# Designing a minibinder against TusC

The target is the sulfurtransferase complex subunit TusC from Gammaproteobacteria.

Target sequence: MATIAVILTNPPYGNTNASEGVEFALASTNYGHECSVFFVGTGVLQLMANQQPATQKHHAKQLKVMPFYDIEDCYACAASLLKHNISVDTVPIDIHPLTPDELRATLATFDHTVTF

Starting binder sequence: SKKKKEREERREAKEAFKEIIAFLQREGAPQRIIIDILDLFISNPDLRRAWVAYRKTRSEKRKAKLIRELMKLLSKVEDRETKREMEKVIKYFV

Here is the predicted structure of the unmutated complex.
Amino acid sequence: MATIAVILTNPPYGNTNASEGVEFALASTNYGHECSVFFVGTGVLQLMANQQPATQKHHAKQLKVMPFYDIEDCYACAASLLKHNISVDTVPIDIHPLTPDELRATLATFDHTVTF
Amino acid sequence: SKKKKEREERREAKEAFKEIIAFLQREGAPQRIIIDILDLFISNPDLRRAWVAYRKTRSEKRKAKLIRELMKLLSKVEDRETKREMEKVIKYFV
């Protein structure tokens, strides 16, 4: 068992990186790894309420099911949330906002980091 | 409050749904299909309650109610692969 931090830096549109990142996190728990998810930079756009329906419908389902895969520790860069005017109260999943310093410190506790 | 009771119900259902995930993974179901099935269950409070109630009691009355909710849900599922995997879950757990 290893601890894995999945860092999500892409918006939920324009390409499949956001969905691939969440898919990686879900799949990694299959192998007995402990996984936490971090929304950073434009990755916080994945947390916006009222997302577009088309190619983002599966992505929304992926976020929703994370607790059932024991991915309950979800973090977001507080500076990025502020920059994009995203209130923690409006997001569809439970998020722990972290300052940039807190983010760096928290990520350092993980065995591996993978960026999407 | 009503919101607190709903959170507690979802917590109780979480353990039941983890068993379903593990089963489907062992059966080799694609992760996309597992996620679709979970979304259907999570989004249906009547089904969630019926599932948990049957799991706790194993009574024939609770079984009948669960089957009714499952049949209603299955009639709305258009994707053949999702329906097939749901039927495996029902056969194994119910």

All structures and binding changes here come from a computational model that scores predicted interfaces, and none is measured.

## The binder's first two helices

What happens with F17→Q and R32→S, when binder F17 rests on target F68 and binder R32 lies against target H58? Predicted binding is reduced. The model cannot place the binder reliably, so contacts offer no explanation, though losing an aromatic ring beside F68 is a plausible cost.

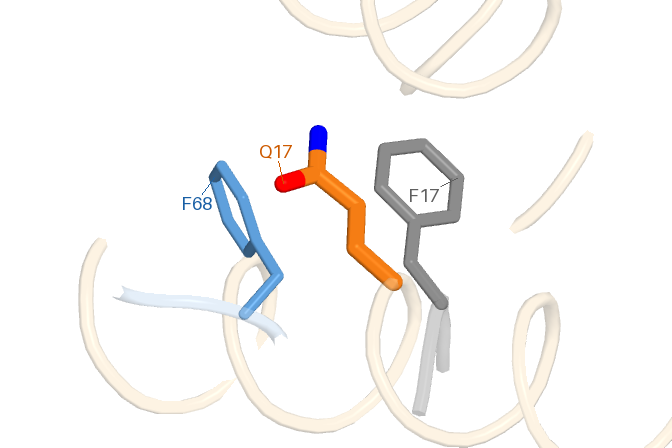
F17→Q is shown near target F68, with the old side chain gray, the new one orange and target residues blue. Only one of the repeated predictions is pictured each time, with dashes for its possible hydrogen bonds; the description keeps to bonds found in a majority of the models.

How does the starting design respond to I34→Y and I35→N, given that its I34 only grazes target Y69 while its I35 nestles among target L26, H58, K61 and V65? Predicted affinity falls sharply, and no dependable binding arrangement emerges. Polar asparagine may suit that partly nonpolar hollow poorly, but the bulky tyrosine could also be responsible.

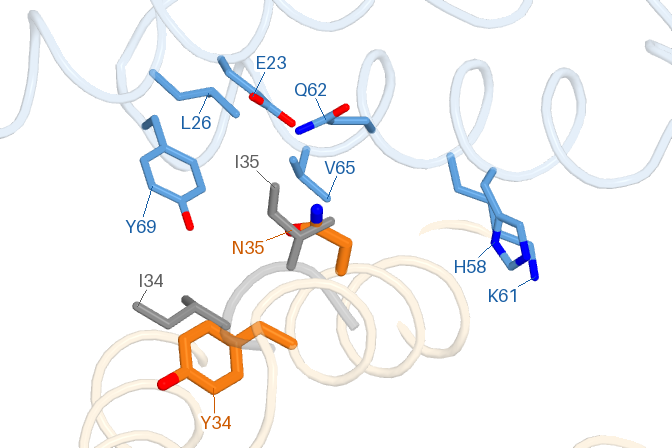
I35→N and I34→Y are shown with target L26, H58, K61, V65 and Y69.

What if I35→S, in the same hollow, comes with K14→H, replacing a binder lysine that lies on target F68 and forms a salt bridge with target E72? The modelled interaction gets much weaker, and the binder's placement is again uncertain. Serine probably leaves space unfilled, while histidine is shorter than lysine and usually uncharged.

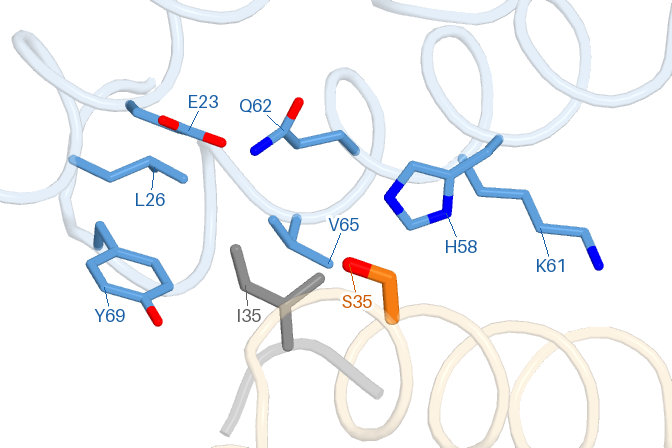
I35→S is shown with target L26, H58, K61 and V65.

Binder K14 pairs with target E72, binder R32 touches target H58, and binder D36 pairs with target K61, so what follows from K14→Y, R32→E and D36→F? The variant is far inferior by the score. There is no trustworthy complex to inspect, but removing the charges behind two salt bridges is a likely contributor.

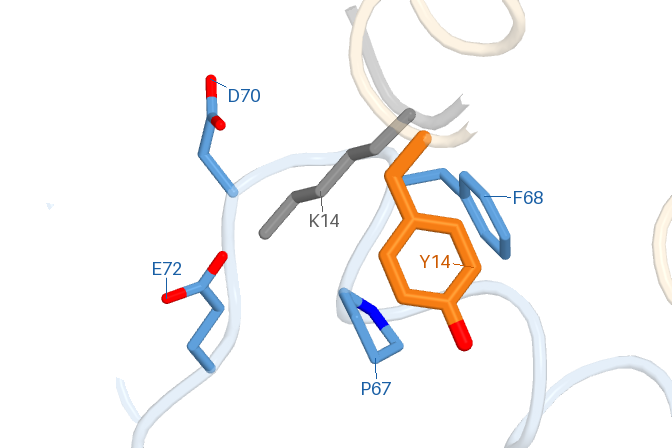
K14→Y is shown with target P67, F68, D70 and E72.

How do R10→L and I35→V fare, when binder R10 has no stable partner and I35 occupies the hollow by target V65? Predicted binding is improved, and this becomes the working design. Binder V35 touches target H58, K61, Q62 and V65, trading L26 for Q62, while binder L10 brushes target F68 and binder K18 gains contact with that ring. Valine may fit the hollow while keeping it nonpolar, although either substitution could supply the gain.

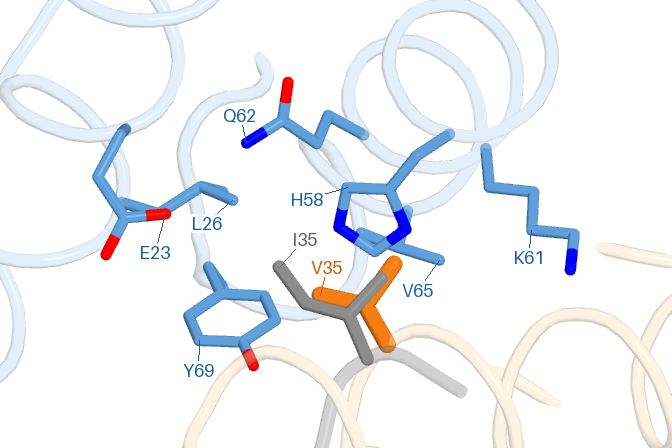
I35→V is shown with target L26, H58, K61, Q62 and V65.

## The rim and the target's lysines

Binder K3 hydrogen-bonds to the backbone of target T90 and V91, and binder N44 sits in a loop with no regular partner, so what do K3→H and N44→D do? Predicted affinity rises, and both are carried forward. Neither new residue holds a lasting target contact, and binder Q25 loses its hydrogen bond to target N30. The contacts do not explain this gain.

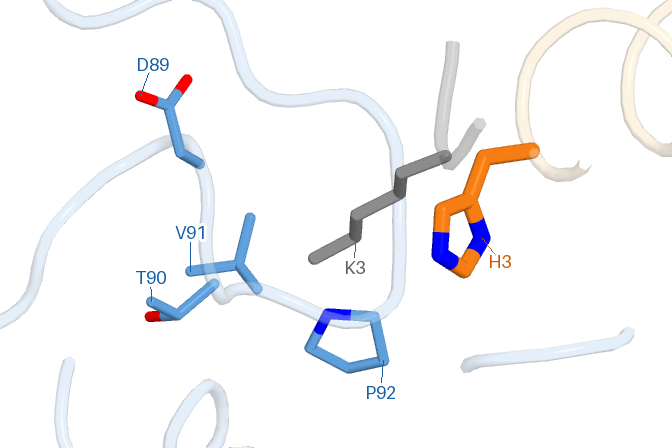
K3→H is shown with target T90, V91 and P92.

What comes of D39→Y and S43→E on helix 2, where binder D39 touches target K61 and forms a salt bridge with target K64, and binder S43 hydrogen-bonds to K64? The modelled interaction gets stronger, so both join the working design. Y39 lies against the two lysines, and E43 takes over the salt bridge to K64. The pair may work by dividing the labor, with a ring covering the lysines' hydrocarbon stems and an acid meeting a charged tip.

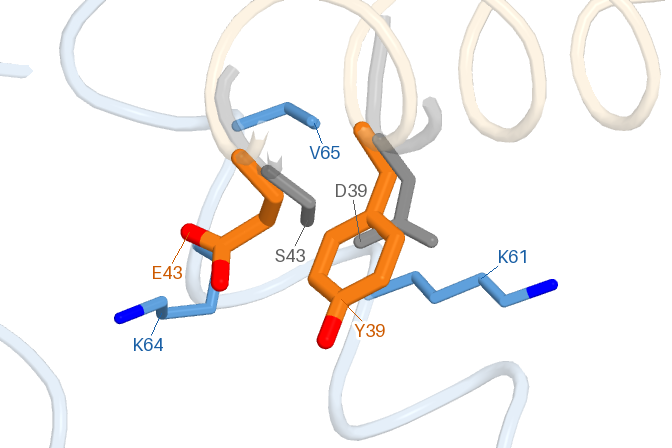
D39→Y and S43→E are shown with target K61, K64 and V65.

## Around target F68

What is the effect of R7→M and K14→L, given binder R7's salt bridge to target D94 and binder K14's contacts with target F68 and E72? Predicted binding is greatly reduced. L14 still touches F68, but both salt bridges disappear, M7 finds no consistent partner, and binder Q31 loses its hold on target E23. Nonpolar side chains seem to be poor replacements beside these acids.

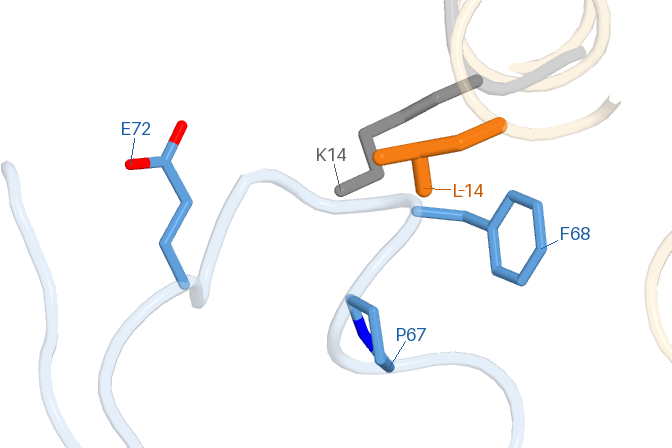
K14→L is shown with target P67, F68 and E72.

Binder K14 and K18 both lie on target F68 and pair with target E72 and D70 respectively, so how do K14→Y and K18→L perform? By the score, the result is far inferior. The model settles on no reliable complex, perhaps because neither replacement offers a positive charge to the acidic loop.

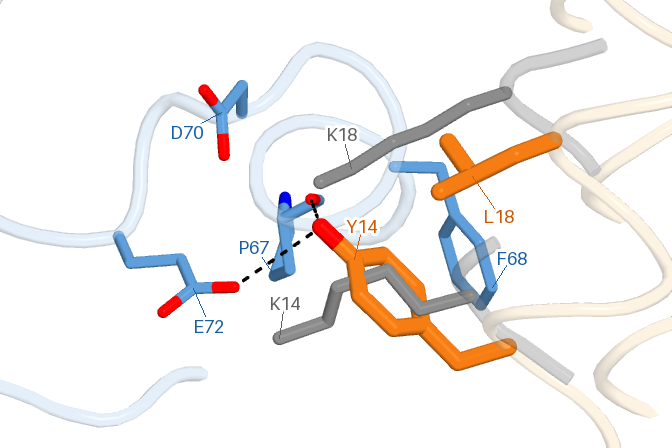
K14→Y and K18→L are shown with target F68, D70 and E72.

And K14→L with F17→L, which keeps binder K18 but replaces the partner of target E72 and the ring against target F68? Predicted affinity drops steeply, with the binder's position left unresolved. Leucine supplies neither lysine's charge nor phenylalanine's flat face, and either loss could matter.

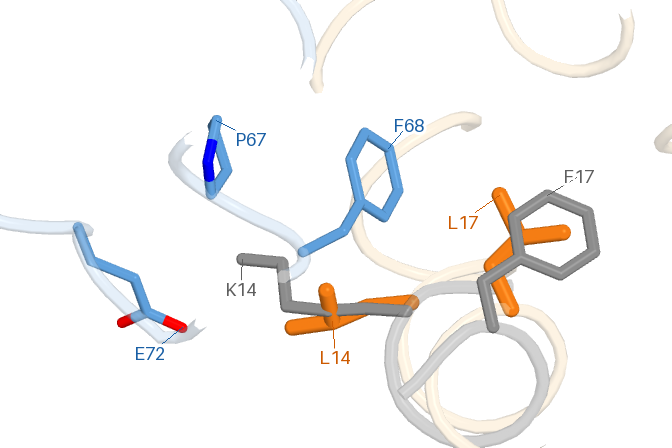
K14→L and F17→L are shown with target P67, F68 and E72.

What happens when R7→M and K14→L, replacing the binder's partners for target D94 and E72, are joined by M71→K at a helix 4 position with no persistent target contact? The modelled interaction is much weaker than the working design's. M7 now leans on D94, L14 touches target P67 and F68, and binder H3 reaches target V91 and P92. These contacts apparently cannot replace the charge pairs, and K71 does not engage the target.

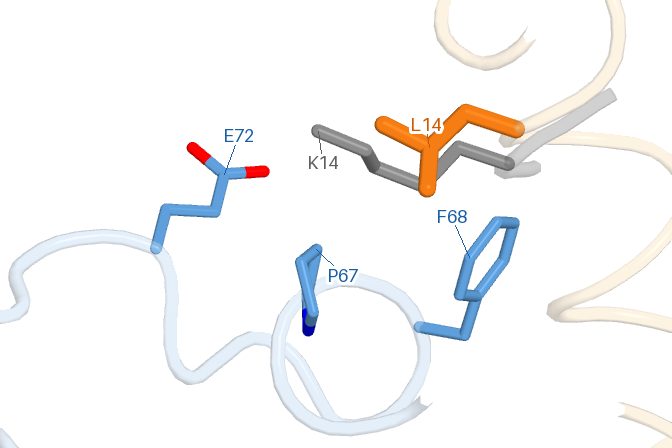
K14→L is shown with target P67, F68 and E72.

Binder F17, R32 and L38 meet target F68, H58 and V65 respectively, so where do F17→E, R32→N and L38→G lead? Predicted binding is heavily reduced. E17 stays against F68, but N32 and G38 only skim their partners, and new hydrogen bonds from binder Q25 to target T29 and N30 do not compensate. Lost nonpolar surface is a likely cause, and glycine may also loosen helix 2.

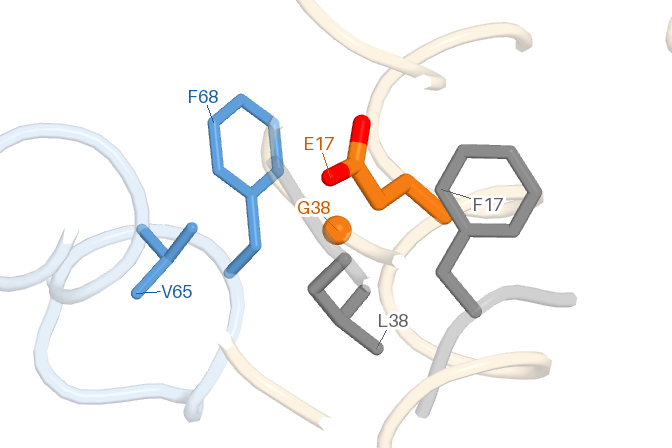
F17→E and L38→G are shown with target V65 and F68.

## The surface from target H58 to Y69

What do I21→Q, I34→D and Y39→L do, when binder I21 covers target F68 and Y69, binder I34 just reaches Y69, and binder Y39 spans target K61 and K64? The design is markedly inferior by the score, and its docking is uncertain. An amide and an acid may be too polar beside the aromatic pair, though the loss of the tyrosine ring cannot be separated from them.

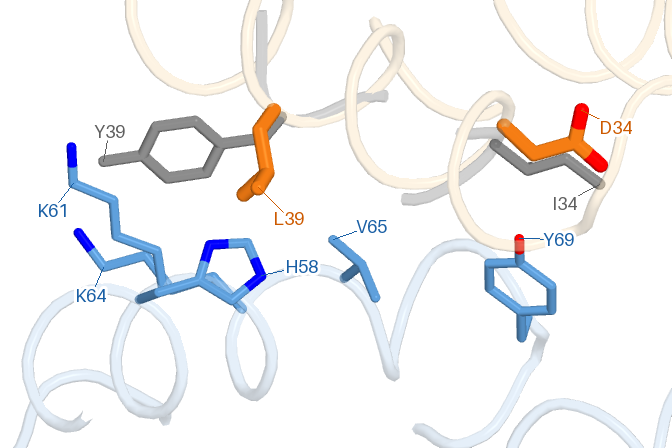
Y39→L and I34→D are shown with target K61, K64, V65 and Y69.

How about I21→V and I34→T, at the same binder positions by target F68 and Y69, together with L38→V, where leucine touches target V65? Predicted affinity rises, and all three enter the working design. V21 retains both aromatic contacts, T34 remains at the edge of Y69, and V38 reaches F68 as well as V65. Compact branched side chains may let the helices seat better, even though binder I42 loses contact with V65.

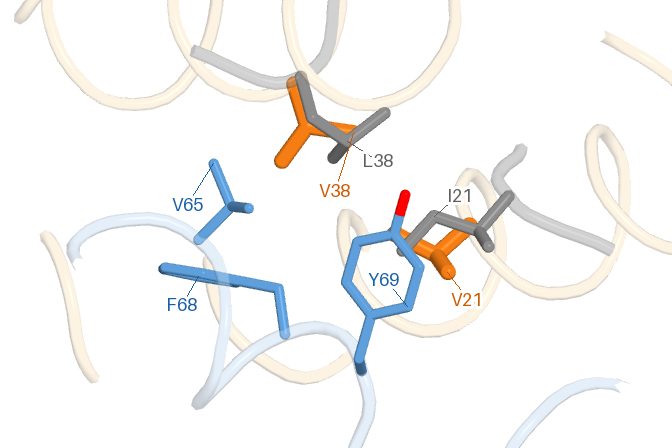
I21→V and L38→V are shown with target V65, F68 and Y69.

Binder Q31 hydrogen-bonds to the backbone of target E23 and touches target L26, while binder R32 lies along target H58, so what results from Q31→W and R32→Y? The modelled interaction gets weaker. W31 rests against E23 without the hydrogen bond, and Y32 has no lasting partner. Binder V35 also loses H58, and binder K18 loses its salt bridge to target D70, suggesting that the rings shift the binder's seating.

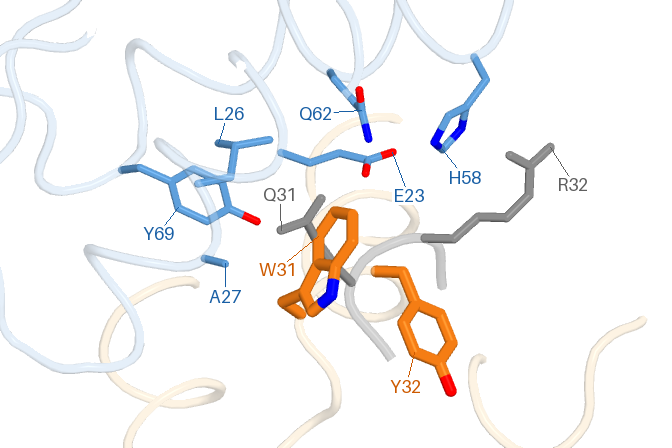
Q31→W and R32→Y are shown with target E23, L26 and H58.

What follows from L10→W and V35→T, with binder L10 now against target F68 and binder V35 among target H58, K61, Q62 and V65? Predicted affinity falls a long way. W10 keeps the F68 contact, while T35 loses H58 and hydrogen-bonds to target Y69. Threonine is nearly valine's shape, so its hydroxyl may be the problem, as the asparagine and serine trials also suggest. The large tryptophan could contribute too.

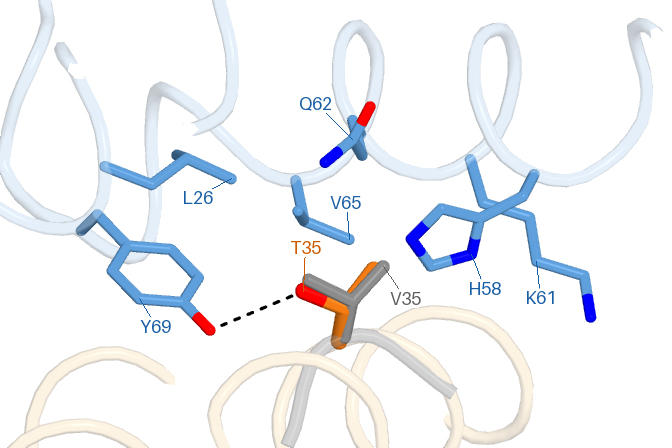
V35→T is shown with target H58, K61, Q62, V65 and Y69.

## Helix 1 and the target residues facing it

In the working design, K14 lies across target P67, F68 and E72, and K18 touches F68 and forms salt bridges with target D70 and E72, so what do K14→G and K18→D bring? Predicted binding is severely reduced. G14 hardly reaches F68, and D18 puts a negative charge near D70. Lost coverage and charge repulsion probably both count.

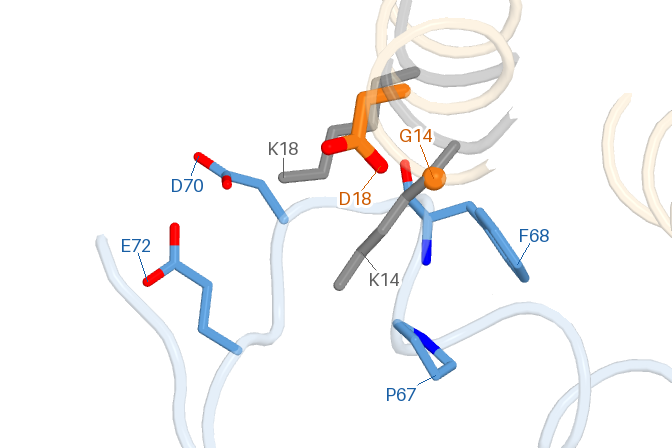
K18→D and K14→G are shown with target P67, F68, D70 and E72.

How does K14→L, at that site by target P67, F68 and E72, fare alongside A16→P and S75→G, two binder positions without regular target contact? The modelled interaction weakens greatly. L14 touches only F68, binder L10 loses that ring, and a new salt bridge from binder R11 to E72 does not make up the difference. P16 and G75 stay off the target, but proline and glycine may destabilize their helices.

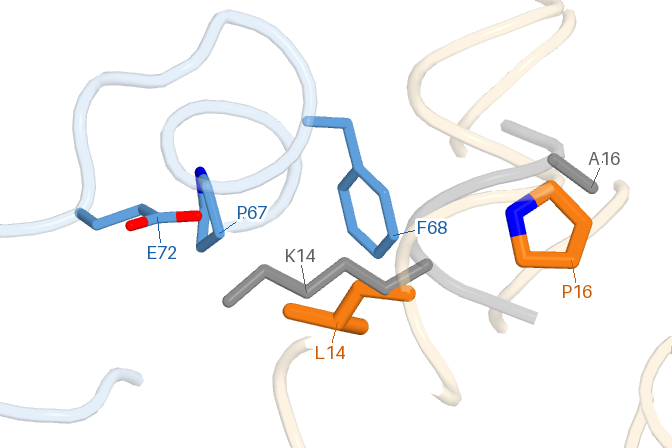
K14→L and A16→P are shown with target P67, F68 and E72.

Binder V21 contacts target F68 and Y69, while binder Q25 hydrogen-bonds to target T29 and touches N30 and Y69, so what is the result of V21→A and Q25→V? This variant is inferior by the score. A21 keeps only Y69 and V25 only N30, although binder T34 and the backbone of V35 gain hydrogen bonds to Y69. Alanine is probably too short to span both rings, and valine's side chain cannot hydrogen-bond to T29.

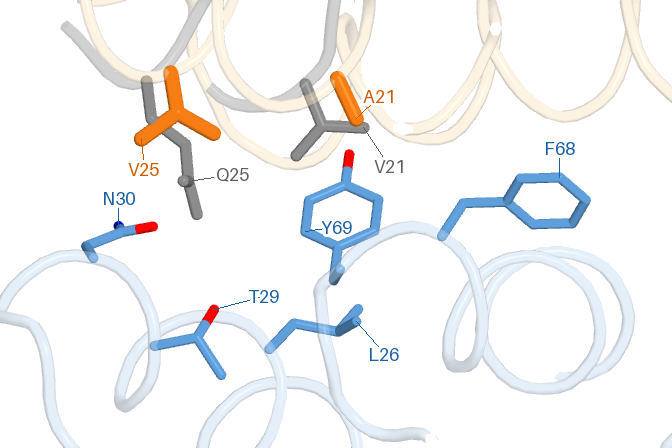
Q25→V and V21→A are shown with target T29, N30, F68 and Y69.

## What TusC wants from a binder

The best design carries K3→H, R10→L, I21→V, I34→T, I35→V, L38→V, D39→Y, S43→E and N44→D. It is far superior to the start by the score, and its interface is predicted with confidence.

Final binder sequence: SKHKKEREELREAKEAFKEIVAFLQREGAPQRITVDIVYLFIEDPDLRRAWVAYRKTRSEKRKAKLIRELMKLLSKVEDRETKREMEKVIKYFV

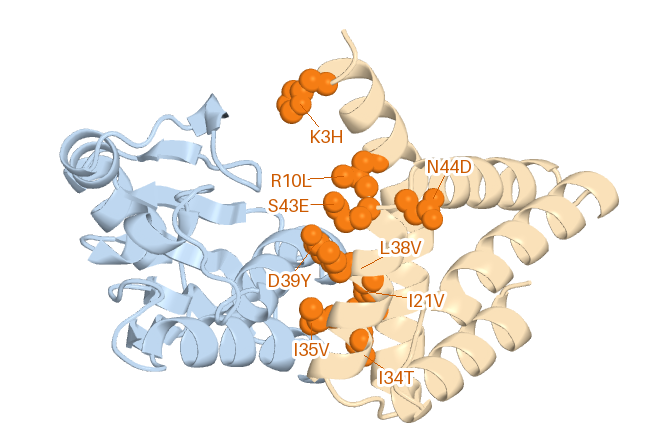
The whole final complex is shown with the target pale blue, the binder pale orange and the side chains that differ from the start as orange spheres.

Every trial combines substitutions, so preferences at single positions remain inferences. The predictions favor surrounding target F68 with nonpolar surface from binder L10, F17, V21, V38 and I42. They also favor lysines at binder positions 14 and 18, whose long stems cover that ring and whose charges suit target D70 and E72. Every trial that replaces K14 brings a large predicted loss.

On helix 2, the predictions favor a branched nonpolar residue at 35, valine in the best design, facing target H58, K61, Q62 and V65. Binder Y39 covers target K61 and K64, with the acids at binder 36 and 43 pairing with their charges. At the edge, binder Q25 and Q31 supply hydrogen bonds, and binder R32 lies against target H58.

The modelled results argue against polar side chains at binder position 35, an acid at 18, stripping 21 or 38 down to alanine or glycine, paired aromatic rings at 31 and 32, and proline or glycine within the helices.